# Designing an antibody against an IS3/IS911 transposase

How does a binder grip a surface where charged and oily side chains sit side by side? Burying oily groups is favorable, but charges stripped of water need new partners. Here an antibody Fv meets that problem on a bacterial IS3/IS911 family transposase protein.

Target: MTARKKYSKEFKLDAIALVVEQNYSQAEASRNLGINPNMLGRWIKEAENDDGLAFRGNGKLTPEQDEIRKLKAQVKRLEMEREILKKATVFFAKETK

Starting design: VH: QVQLVQSGAEVKKPGASVKVSCKAFGYDFVVRYIHWVRQAPGQGLEWVGWIRIFYGITNYAQKFQGRVTMTRDTSISTAYMELSRLRSDDTAVYYCARLILENKYLDIWGQGTMVTVSS VL: DIQMTQSPSSVSASVGDRVTIACRASESISNKLNWYQQRPGKAPQLLIYAADNLQSGVPSRFSGSGSGTDFTLTINSLQPEDFATYYCQQSDGYPWTFGGGTKLEIK

A model of the two together, with the target as the first chain:
């Protein structure tokens, strides 16, 4: 068994964004991602009150590297939204029109 | 001391663009969001949008979509809002404000930047 | 969009009075309602978040209540420095929207 972090920096950032940007409650976001809502609450507080280690990027990226970072973040955001929409689509399947 | 300091007043003609700056002091700028809110003279407050500083991702109110661009420069802890194709009804004080992620509210506001659009 | 209706639009009161300002949302926003104070010529300042939580440094004479669609800001002993305009704001959905404001004038 490998002793690894359960959650990457990018995953934490994306989870927080569901609450902050997409208006999911902590409970909804946690349920959809299969994580502990108290842990998500701690990640939100860490992003605000800590040195922001989970959110700090490299401040000295070249313009091209910065654009790649932005695009990757956008793709991940859209992938998470797609997964949530898949769950919502199953919910609405009974409407059938 | 935590504060947001905005650029000075601007006078513009219809059709021009304006770019307002908002420099952050006393907190970790990169990990937060900046919201922009405007207030026409004698009127109430109107939400323009937000920018997620770390990634540069934005969300704009529909009425500004296509005319507003929010950016940032993390090396100088500064956020920007640019509004193009200005009209007289864009005359307002433009505020930047810091988002508190927990419970989502705006705790620190810039002093405001008056933008006047007149012929 | 969630519409926020504030009442009254203005009120005139004396130092020491109790003043109540109402804010109504066009749909339920649970407790996701913030109150801001704006003194003349100044930027808004946060008073209350999540309906009833007082921001650090805000005097205890300010209080908030309500949930769902109906919310109230109360000032229990009006002071001269409370002369300002008050705004409610919902954070339940984008676009964020503000009430029309209540101008408080002190006699």
């Amino acid at each position: 068994m490998t002793a690894r972090k359960k959650y990457s920096k990018e995953f934490k950032l994306d989870a927080i964004a569901l609450v902050v940007e997409q208006n999911y409650s902590q409970a909804e976001a946690s349920r959809n991602l299969g994580i502990n809502p108290n842990m998500l609450g701690r990640w939100i507080k860490e992003a605000e009150n800590d040195d922001g280690l989970a959110f700090r990027g490299n401040g000295k990226l070249t313009p091209e590297q910065d654009e790649i970072r932005k695009l990757k973040a956008q793709v991940k955001r859209l992938e998470m939204e797609r997964e949530i929409l898949k769950k919502a689509t199953v919910f609405f399947a009974k409407e059938t029109k | 001391q935590v504060q947001l300091v905005q650029s000075g007043a601007e006078v513009k003609k219809p059709g021009a663009s304006v770019k307002v700056s908002c420099k952050a002091f006393g907190y970790d700028f990169v990990v937060r969001y900046i919201h922009w809110v405007r207030q026409a003279p004698g009127q109430g407050l109107e939400w323009v949008g937000w920018i997620r500083i770390f990634y540069g991702i934005t969300n704009y109110a529909q009425k500004f979509q296509g005319r507003v661009t929010m950016t940032r420069d993390t090396s100088i802890s500064t956020a920007y809002m640019e509004l193009s194709r200005l009209r007289s009804d864009d005359t307002a004080v433009y505020y930047c404000a810091r988002l508190i992620l927990e419970n989502k509210y705006l705790d620190i506001w810039g002093q405001g930047t008056m933008v006047t659009v007149s012929s | 969009d969630i519409q926020m209706t504030q009442s009254p639009s203005s009120v005139s009161a004396s130092v020491g009075d109790r003043v109540t300002i109402a804010c109504r949302a066009s749909e339920s926003i649970s407790n996701k309602l913030n109150w801001y104070q704006q003194r003349p010529g100044k930027a808004p300042q946060l008073l209350i978040y999540a309906a009833d939580n007082l921001q650090s440094g805000v005097p205890s004479r300010f209080s908030g209540s309500g949930s769902g669609t109906d919310f109230t800001l109360t000032i229990n002993s009006l002071q001269p420095e409370d002369f300002a305009t008050y705004y409610c704001q919902q954070s339940d959905g984008y676009p964020w929207t503000f009430g029309g404001g209540t101008k408080l004038e002190i006699k």

Every structure and outcome below is a computational prediction, with no laboratory measurement behind it. Binder residues are marked heavy or light, and all others belong to the target. Numbering is sequential along each chain.

## Heavy V31T and light D92Y

The starting design has no reliably modelled position on the target. What happens when heavy Val31 becomes threonine and light Asp92 becomes tyrosine?

Result: The pair is expected to help and is carried forward. Heavy Thr31 rests against Phe55 and Arg56, while light Tyr92 finds no lasting partner. Neither substitution can be credited alone.

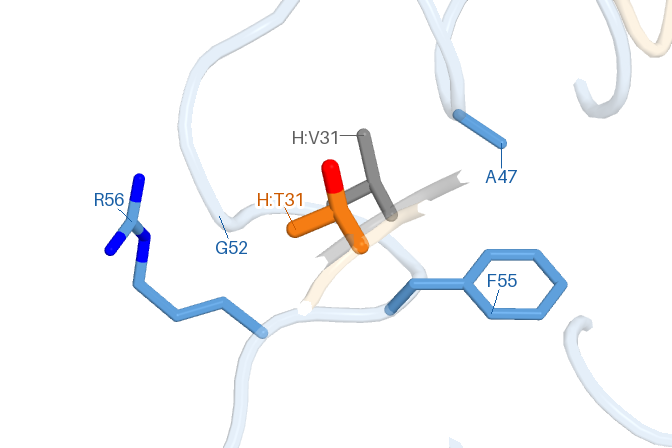
Heavy V31T, with the old side chain gray, the new one orange, and target residues including Phe55 and Arg56 blue. Only one of the repeated predictions is pictured each time, with dashes for its possible hydrogen bonds; the text follows the consensus of the predictions, so the two can differ.

## Heavy I57K and heavy E102S

Heavy Ile57 touches Ala73. Heavy Glu102 lies against Lys45 and hydrogen-bonds through its backbone to Glu48, bringing two negative charges together. How do lysine and serine compare?

Result: This variant greatly outperforms in silico and becomes the best design so far. The binder shifts, heavy Lys57 forms salt bridges with Glu21 and Glu81, and heavy Ser102 bonds to Glu48 through both backbone and side chain. Added attraction and relieved repulsion may both contribute.

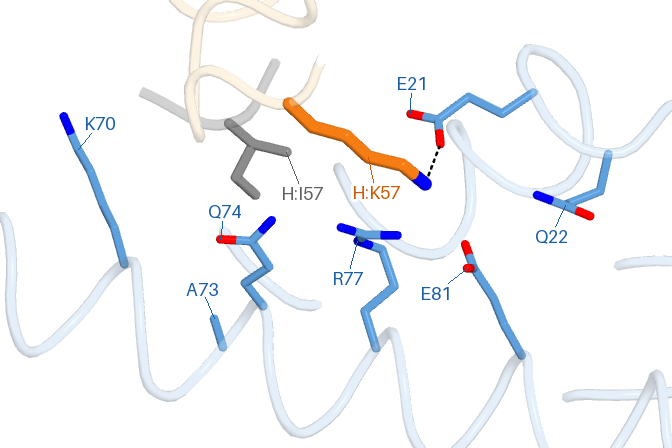
Heavy I57K with target Glu21, Ala73 and Glu81.

## Heavy D28E and heavy K57T

Heavy Asp28 contacts Leu53 and bonds to the Ala54 backbone, while heavy Lys57 pairs with Glu21 and Glu81. What if the acid lengthens and the lysine becomes threonine?

Result: The change is predicted to diminish binding and is dropped. Heavy Glu28 meets Gly52 instead, and heavy Thr57 holds no stable contact. The lost bonds probably outweigh new ones from heavy Arg32 to the target backbone.

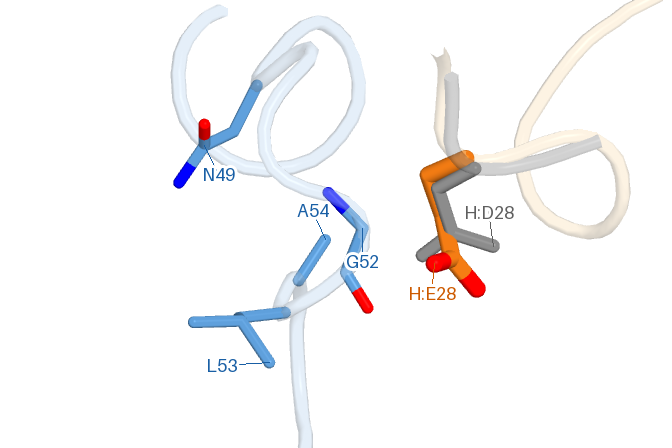
Heavy D28E near target Gly52, Leu53 and Ala54, with the old binder overlaid on the new pose.

## Heavy K57E and heavy R98G

Heavy Lys57 bridges to Glu21 and Glu81, and heavy Arg98 to Asp50. What comes of reversing the first charge and removing the second?

Result: The variant underperforms badly in silico and is discarded. No dependable pose emerges, plausibly because both positions lose their salt bridges and heavy Glu57 would face other acids.

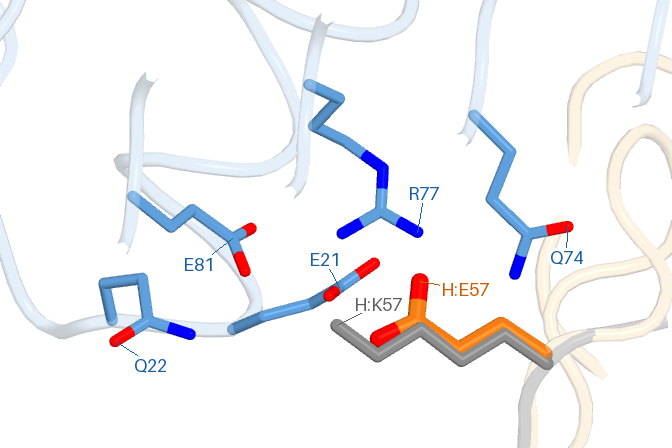
Heavy K57E overlaid on the earlier pose, near target Glu21 and Glu81.

## Heavy Y33A and light Y92F

Heavy Tyr33 lies against Val20 and Glu21, hydrogen-bonding to the latter. Light Tyr92 now bonds to Asn23 through its backbone. How do alanine and phenylalanine fare in their places?

Result: They are expected to hurt greatly and are not kept. The binder has no convincing placement. Losing the heavy-chain ring is the likelier cause, since phenylalanine could still make a backbone bond, but neither substitution is tested alone.

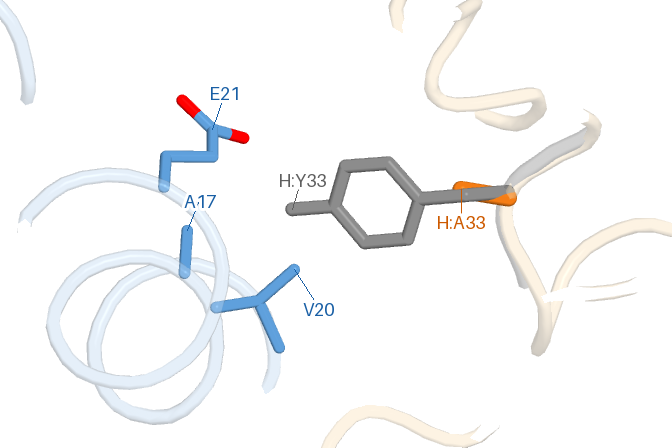
Heavy Y33A overlaid on the earlier pose, near target Ala17, Val20 and Glu21.

## Heavy R52K and heavy K57Y

Heavy Arg52 pairs with Asp14 and Glu21 and bonds to the Leu13 backbone. Heavy Lys57 pairs with Glu21 and Glu81. What do lysine and tyrosine do here?

Result: The variant underperforms in silico and is set aside. In a shifted pose, heavy Lys52 reaches only Glu21, which heavy Tyr57 merely grazes. Arginine's broad, forked tip may join partners that lysine cannot span.

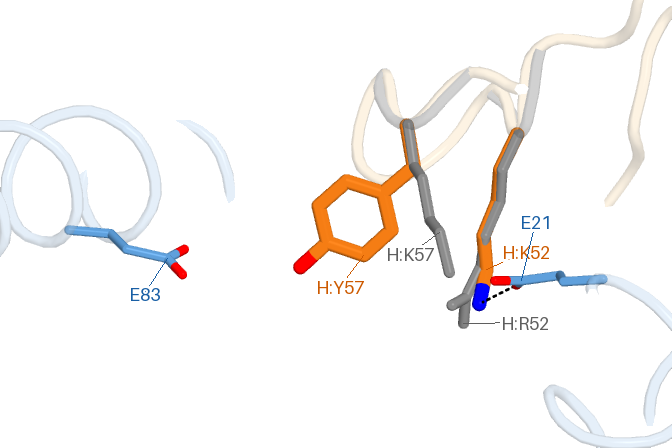
Heavy K57Y and R52K with target Glu21 and Glu83, the old binder overlaid on the new pose.

## Heavy Y33P and light S91K

Heavy Tyr33 covers Val20 and Glu21, while light Ser91 just brushes Asn23. What follows from introducing proline and lysine?

Result: Binding is predicted to diminish sharply, so neither stays. The pose becomes uncertain. This second loss of heavy Tyr33 suggests the residue matters, though proline's backbone constraint or the longer light Lys91 could also be responsible.

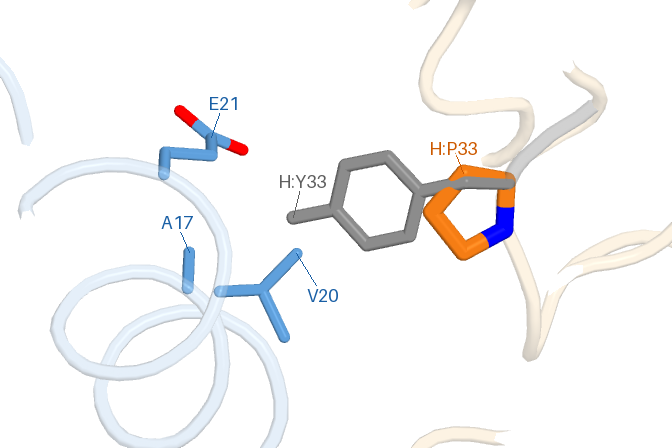
Heavy Y33P overlaid on the earlier pose, beside target Val20 and Glu21.

## Heavy I100S and heavy L106F

Heavy Ile100 only skims Glu48, and heavy Leu106 has no regular target contact. What if the first shrinks and the second turns aromatic?

Result: The pair is predicted to boost binding, giving a new best design so far. Heavy Ser100 still skims Glu48, and heavy Phe106 gains no partner. Elsewhere, heavy Lys104 gains a bond to the Val20 backbone, while light Tyr94 loses one. The contacts do not clearly explain the gain.

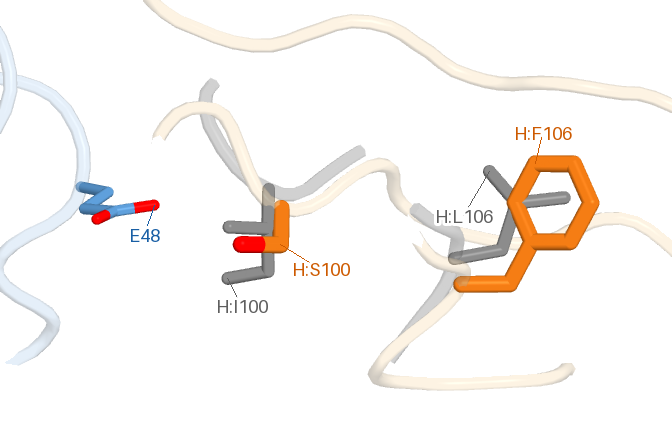
Heavy I100S and L106F with target Glu48.

## Heavy R98K and heavy S100H

Heavy Arg98 forms a salt bridge with Asp50, and heavy Ser100 scarcely reaches Glu48. How does the interface respond to lysine and histidine?

Result: These substitutions are expected to hurt and are left behind. Heavy Lys98 keeps the bridge and heavy His100 leans on Glu48, but heavy Thr31 loses its bond to the Ala47 backbone. Preserving charge may not preserve the surrounding geometry.

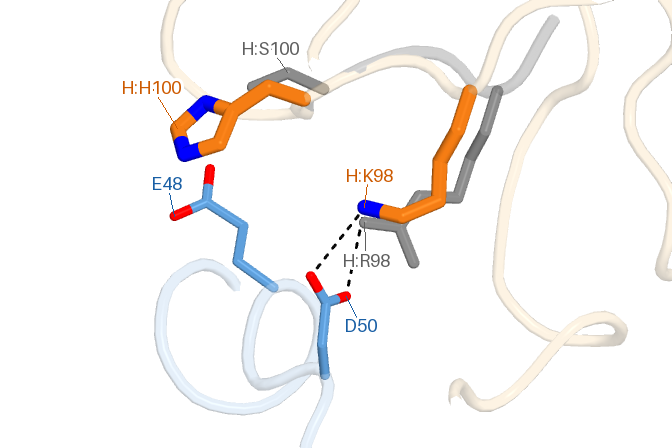
Heavy R98K and S100H with target Glu48 and Asp50.

## Heavy N59S and heavy L101A

Heavy Asn59 makes no persistent contact. Heavy Leu101 nestles among Val20, Ala47 and Glu48, its backbone bonding to Glu48. What does shortening both do?

Result: In silico, the variant underperforms by a wide margin and is rejected. It has no trustworthy pose, probably because alanine cannot fill the leucine's space, although an indirect role for heavy Asn59 remains possible.

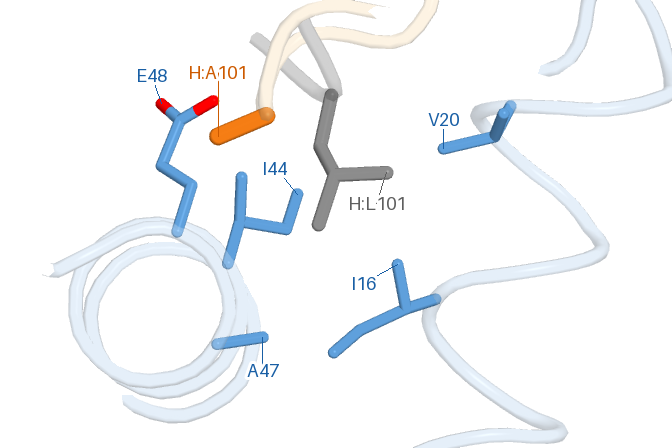
Heavy L101A overlaid on the earlier pose, among target Val20, Ala47 and Glu48.

## Heavy R32Q and heavy S102A

Heavy Arg32 forms salt bridges with Glu48 and Asp50, and heavy Ser102 hydrogen-bonds to Glu48. What is the effect of glutamine and alanine?

Result: They are predicted to diminish binding greatly and are not adopted. Heavy Gln32 bonds to the Ala47 backbone, and heavy Ala102 keeps only its backbone bond. Glu48 loses two side-chain partners at once, which likely leaves its charge poorly compensated.

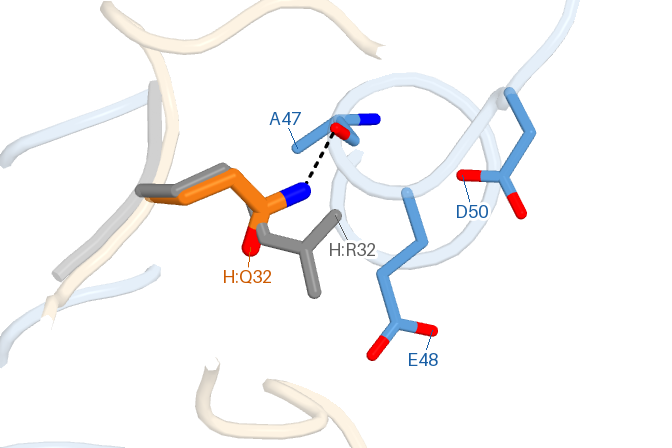
Heavy R32Q with target Ala47, Glu48 and Asp50.

## Heavy Y55H and light S91N

Heavy Tyr55 touches and hydrogen-bonds to Asp14, while light Ser91 grazes Asn23. How do histidine and asparagine compare?

Result: This variant outperforms in silico and takes over as the best design so far. Heavy His55 and light Asn91 make only glancing contact with those partners. Heavy Arg52 now presses against Asp14 and light Tyr94 bonds to the Glu21 backbone, though heavy Lys104 loses its Val20 bond. The benefit may be indirect.

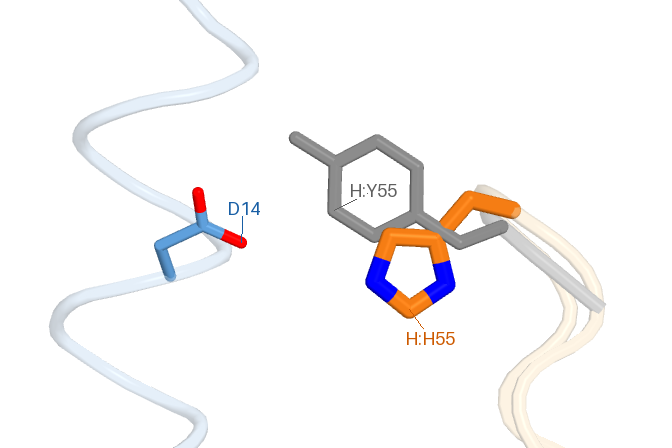
Heavy Y55H beside target Asp14, with the old binder overlaid on the new pose.

## Heavy T31F and heavy R52Y

Heavy Thr31 contacts Leu13 and Ala47, bonding to the latter's backbone. Heavy Arg52 links Leu13, Asp14 and Glu21. What happens with aromatic rings at both positions?

Result: The rings are expected to hurt severely and are dropped. The binder moves, with heavy Phe31 touching Lys9, Leu13, Ala54 and Phe55, and heavy Tyr52 hardly reaching Leu13 and Glu21. Heavy Asp28 loses its hold on Leu53 and Ala54. Extra packing apparently cannot replace the lost polar bonds.

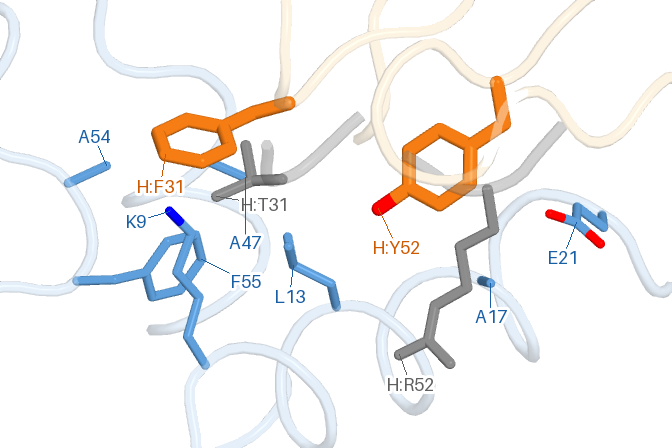
Heavy T31F and R52Y with target Lys9, Leu13, Glu21 and Phe55.

## Heavy T31V and light W96F

Heavy Thr31 touches Leu13 and bonds to the Ala47 backbone, whereas light Trp96 has no consistent partner. What if valine returns and the tryptophan becomes phenylalanine?

Result: Predicted binding is essentially unchanged, and the best design so far stands. Heavy Val31 sits against Leu13, Ala47 and Ala54, while contacts elsewhere are both gained and lost. The threonine's hydrogen bond seems dispensable in this setting.

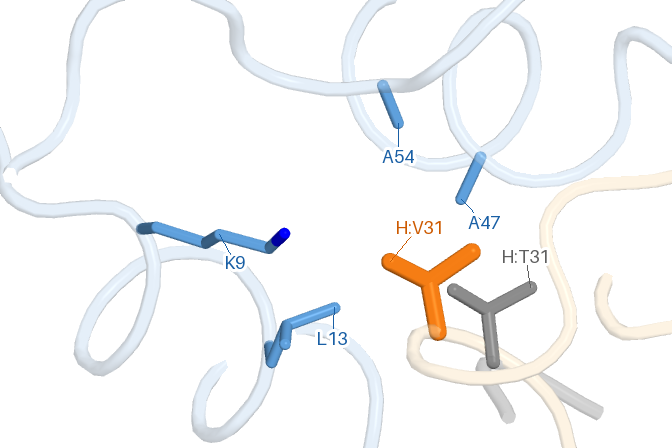
Heavy T31V with target Leu13, Ala47 and Ala54.

## Heavy F54R and light Y94R

Heavy Phe54 rests on Glu10 and Leu13, and light Tyr94 bonds to the Glu21 backbone. How do two arginines fare near these acids?

Result: They underperform heavily in silico and are not retained. No credible pose remains. Nearby acids seem insufficient to make arginine a substitute for these rings, though either substitution could be the cause.

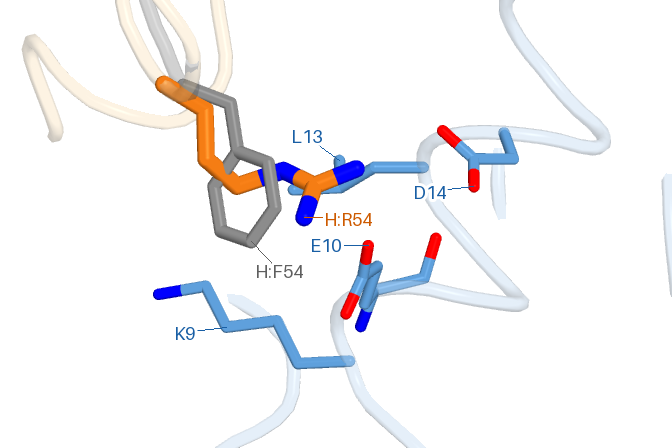
Heavy F54R overlaid on the earlier pose, near target Lys9, Glu10 and Leu13.

## The resulting design

The overall best carries heavy V31T, Y55H, I57K, I100S, E102S and L106F, with light S91N and D92Y. It far outperforms the start in silico, and its interface is modelled with confidence.

Final design: VH: QVQLVQSGAEVKKPGASVKVSCKAFGYDFVTRYIHWVRQAPGQGLEWVGWIRIFHGKTNYAQKFQGRVTMTRDTSISTAYMELSRLRSDDTAVYYCARLSLSNKYFDIWGQGTMVTVSS VL: DIQMTQSPSSVSASVGDRVTIACRASESISNKLNWYQQRPGKAPQLLIYAADNLQSGVPSRFSGSGSGTDFTLTINSLQPEDFATYYCQQNYGYPWTFGGGTKLEIK

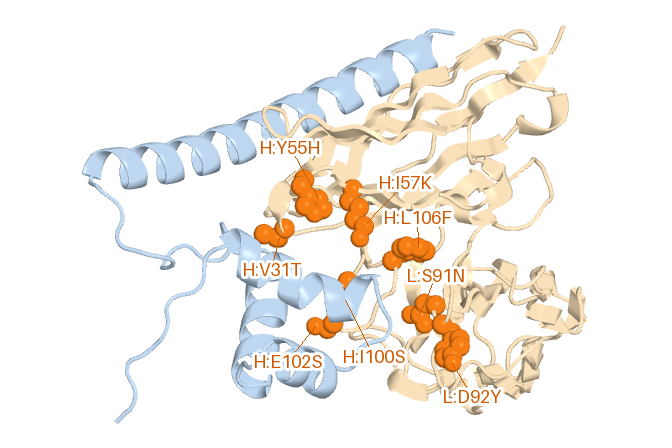
The whole final complex, with the target pale blue, the binder pale orange and side chains that differ from the start as orange spheres.

## What does this target want from a binder?

The predictions favor well-placed positive charges facing the target's acids: heavy Arg32 at Glu48 and Asp50, heavy Arg52 at Asp14 and Glu21, heavy Lys57 at Glu21, and heavy Arg98 at Asp50. They also favor a small hydrogen-bond donor, heavy Ser102, beside Glu48, and the short heavy Asp28 at the Ala54 backbone.

Between these polar anchors, they favor substantial aromatic or aliphatic side chains, with heavy Tyr33 and heavy Leu101 around Val20, and heavy Phe54 on Leu13. Heavy position 31 appears to accept threonine or valine. Heavy Lys104, light Tyr92 and light Tyr94 add hydrogen bonds along the stretch from Val19 to Asn23.

They disfavor acids facing Glu21 or Glu48, removal of salt bridges, shrinking the packing residues, and trading rings for charges or charges for rings at the anchors. Because substitutions come in pairs, each preference at a single position remains an inference.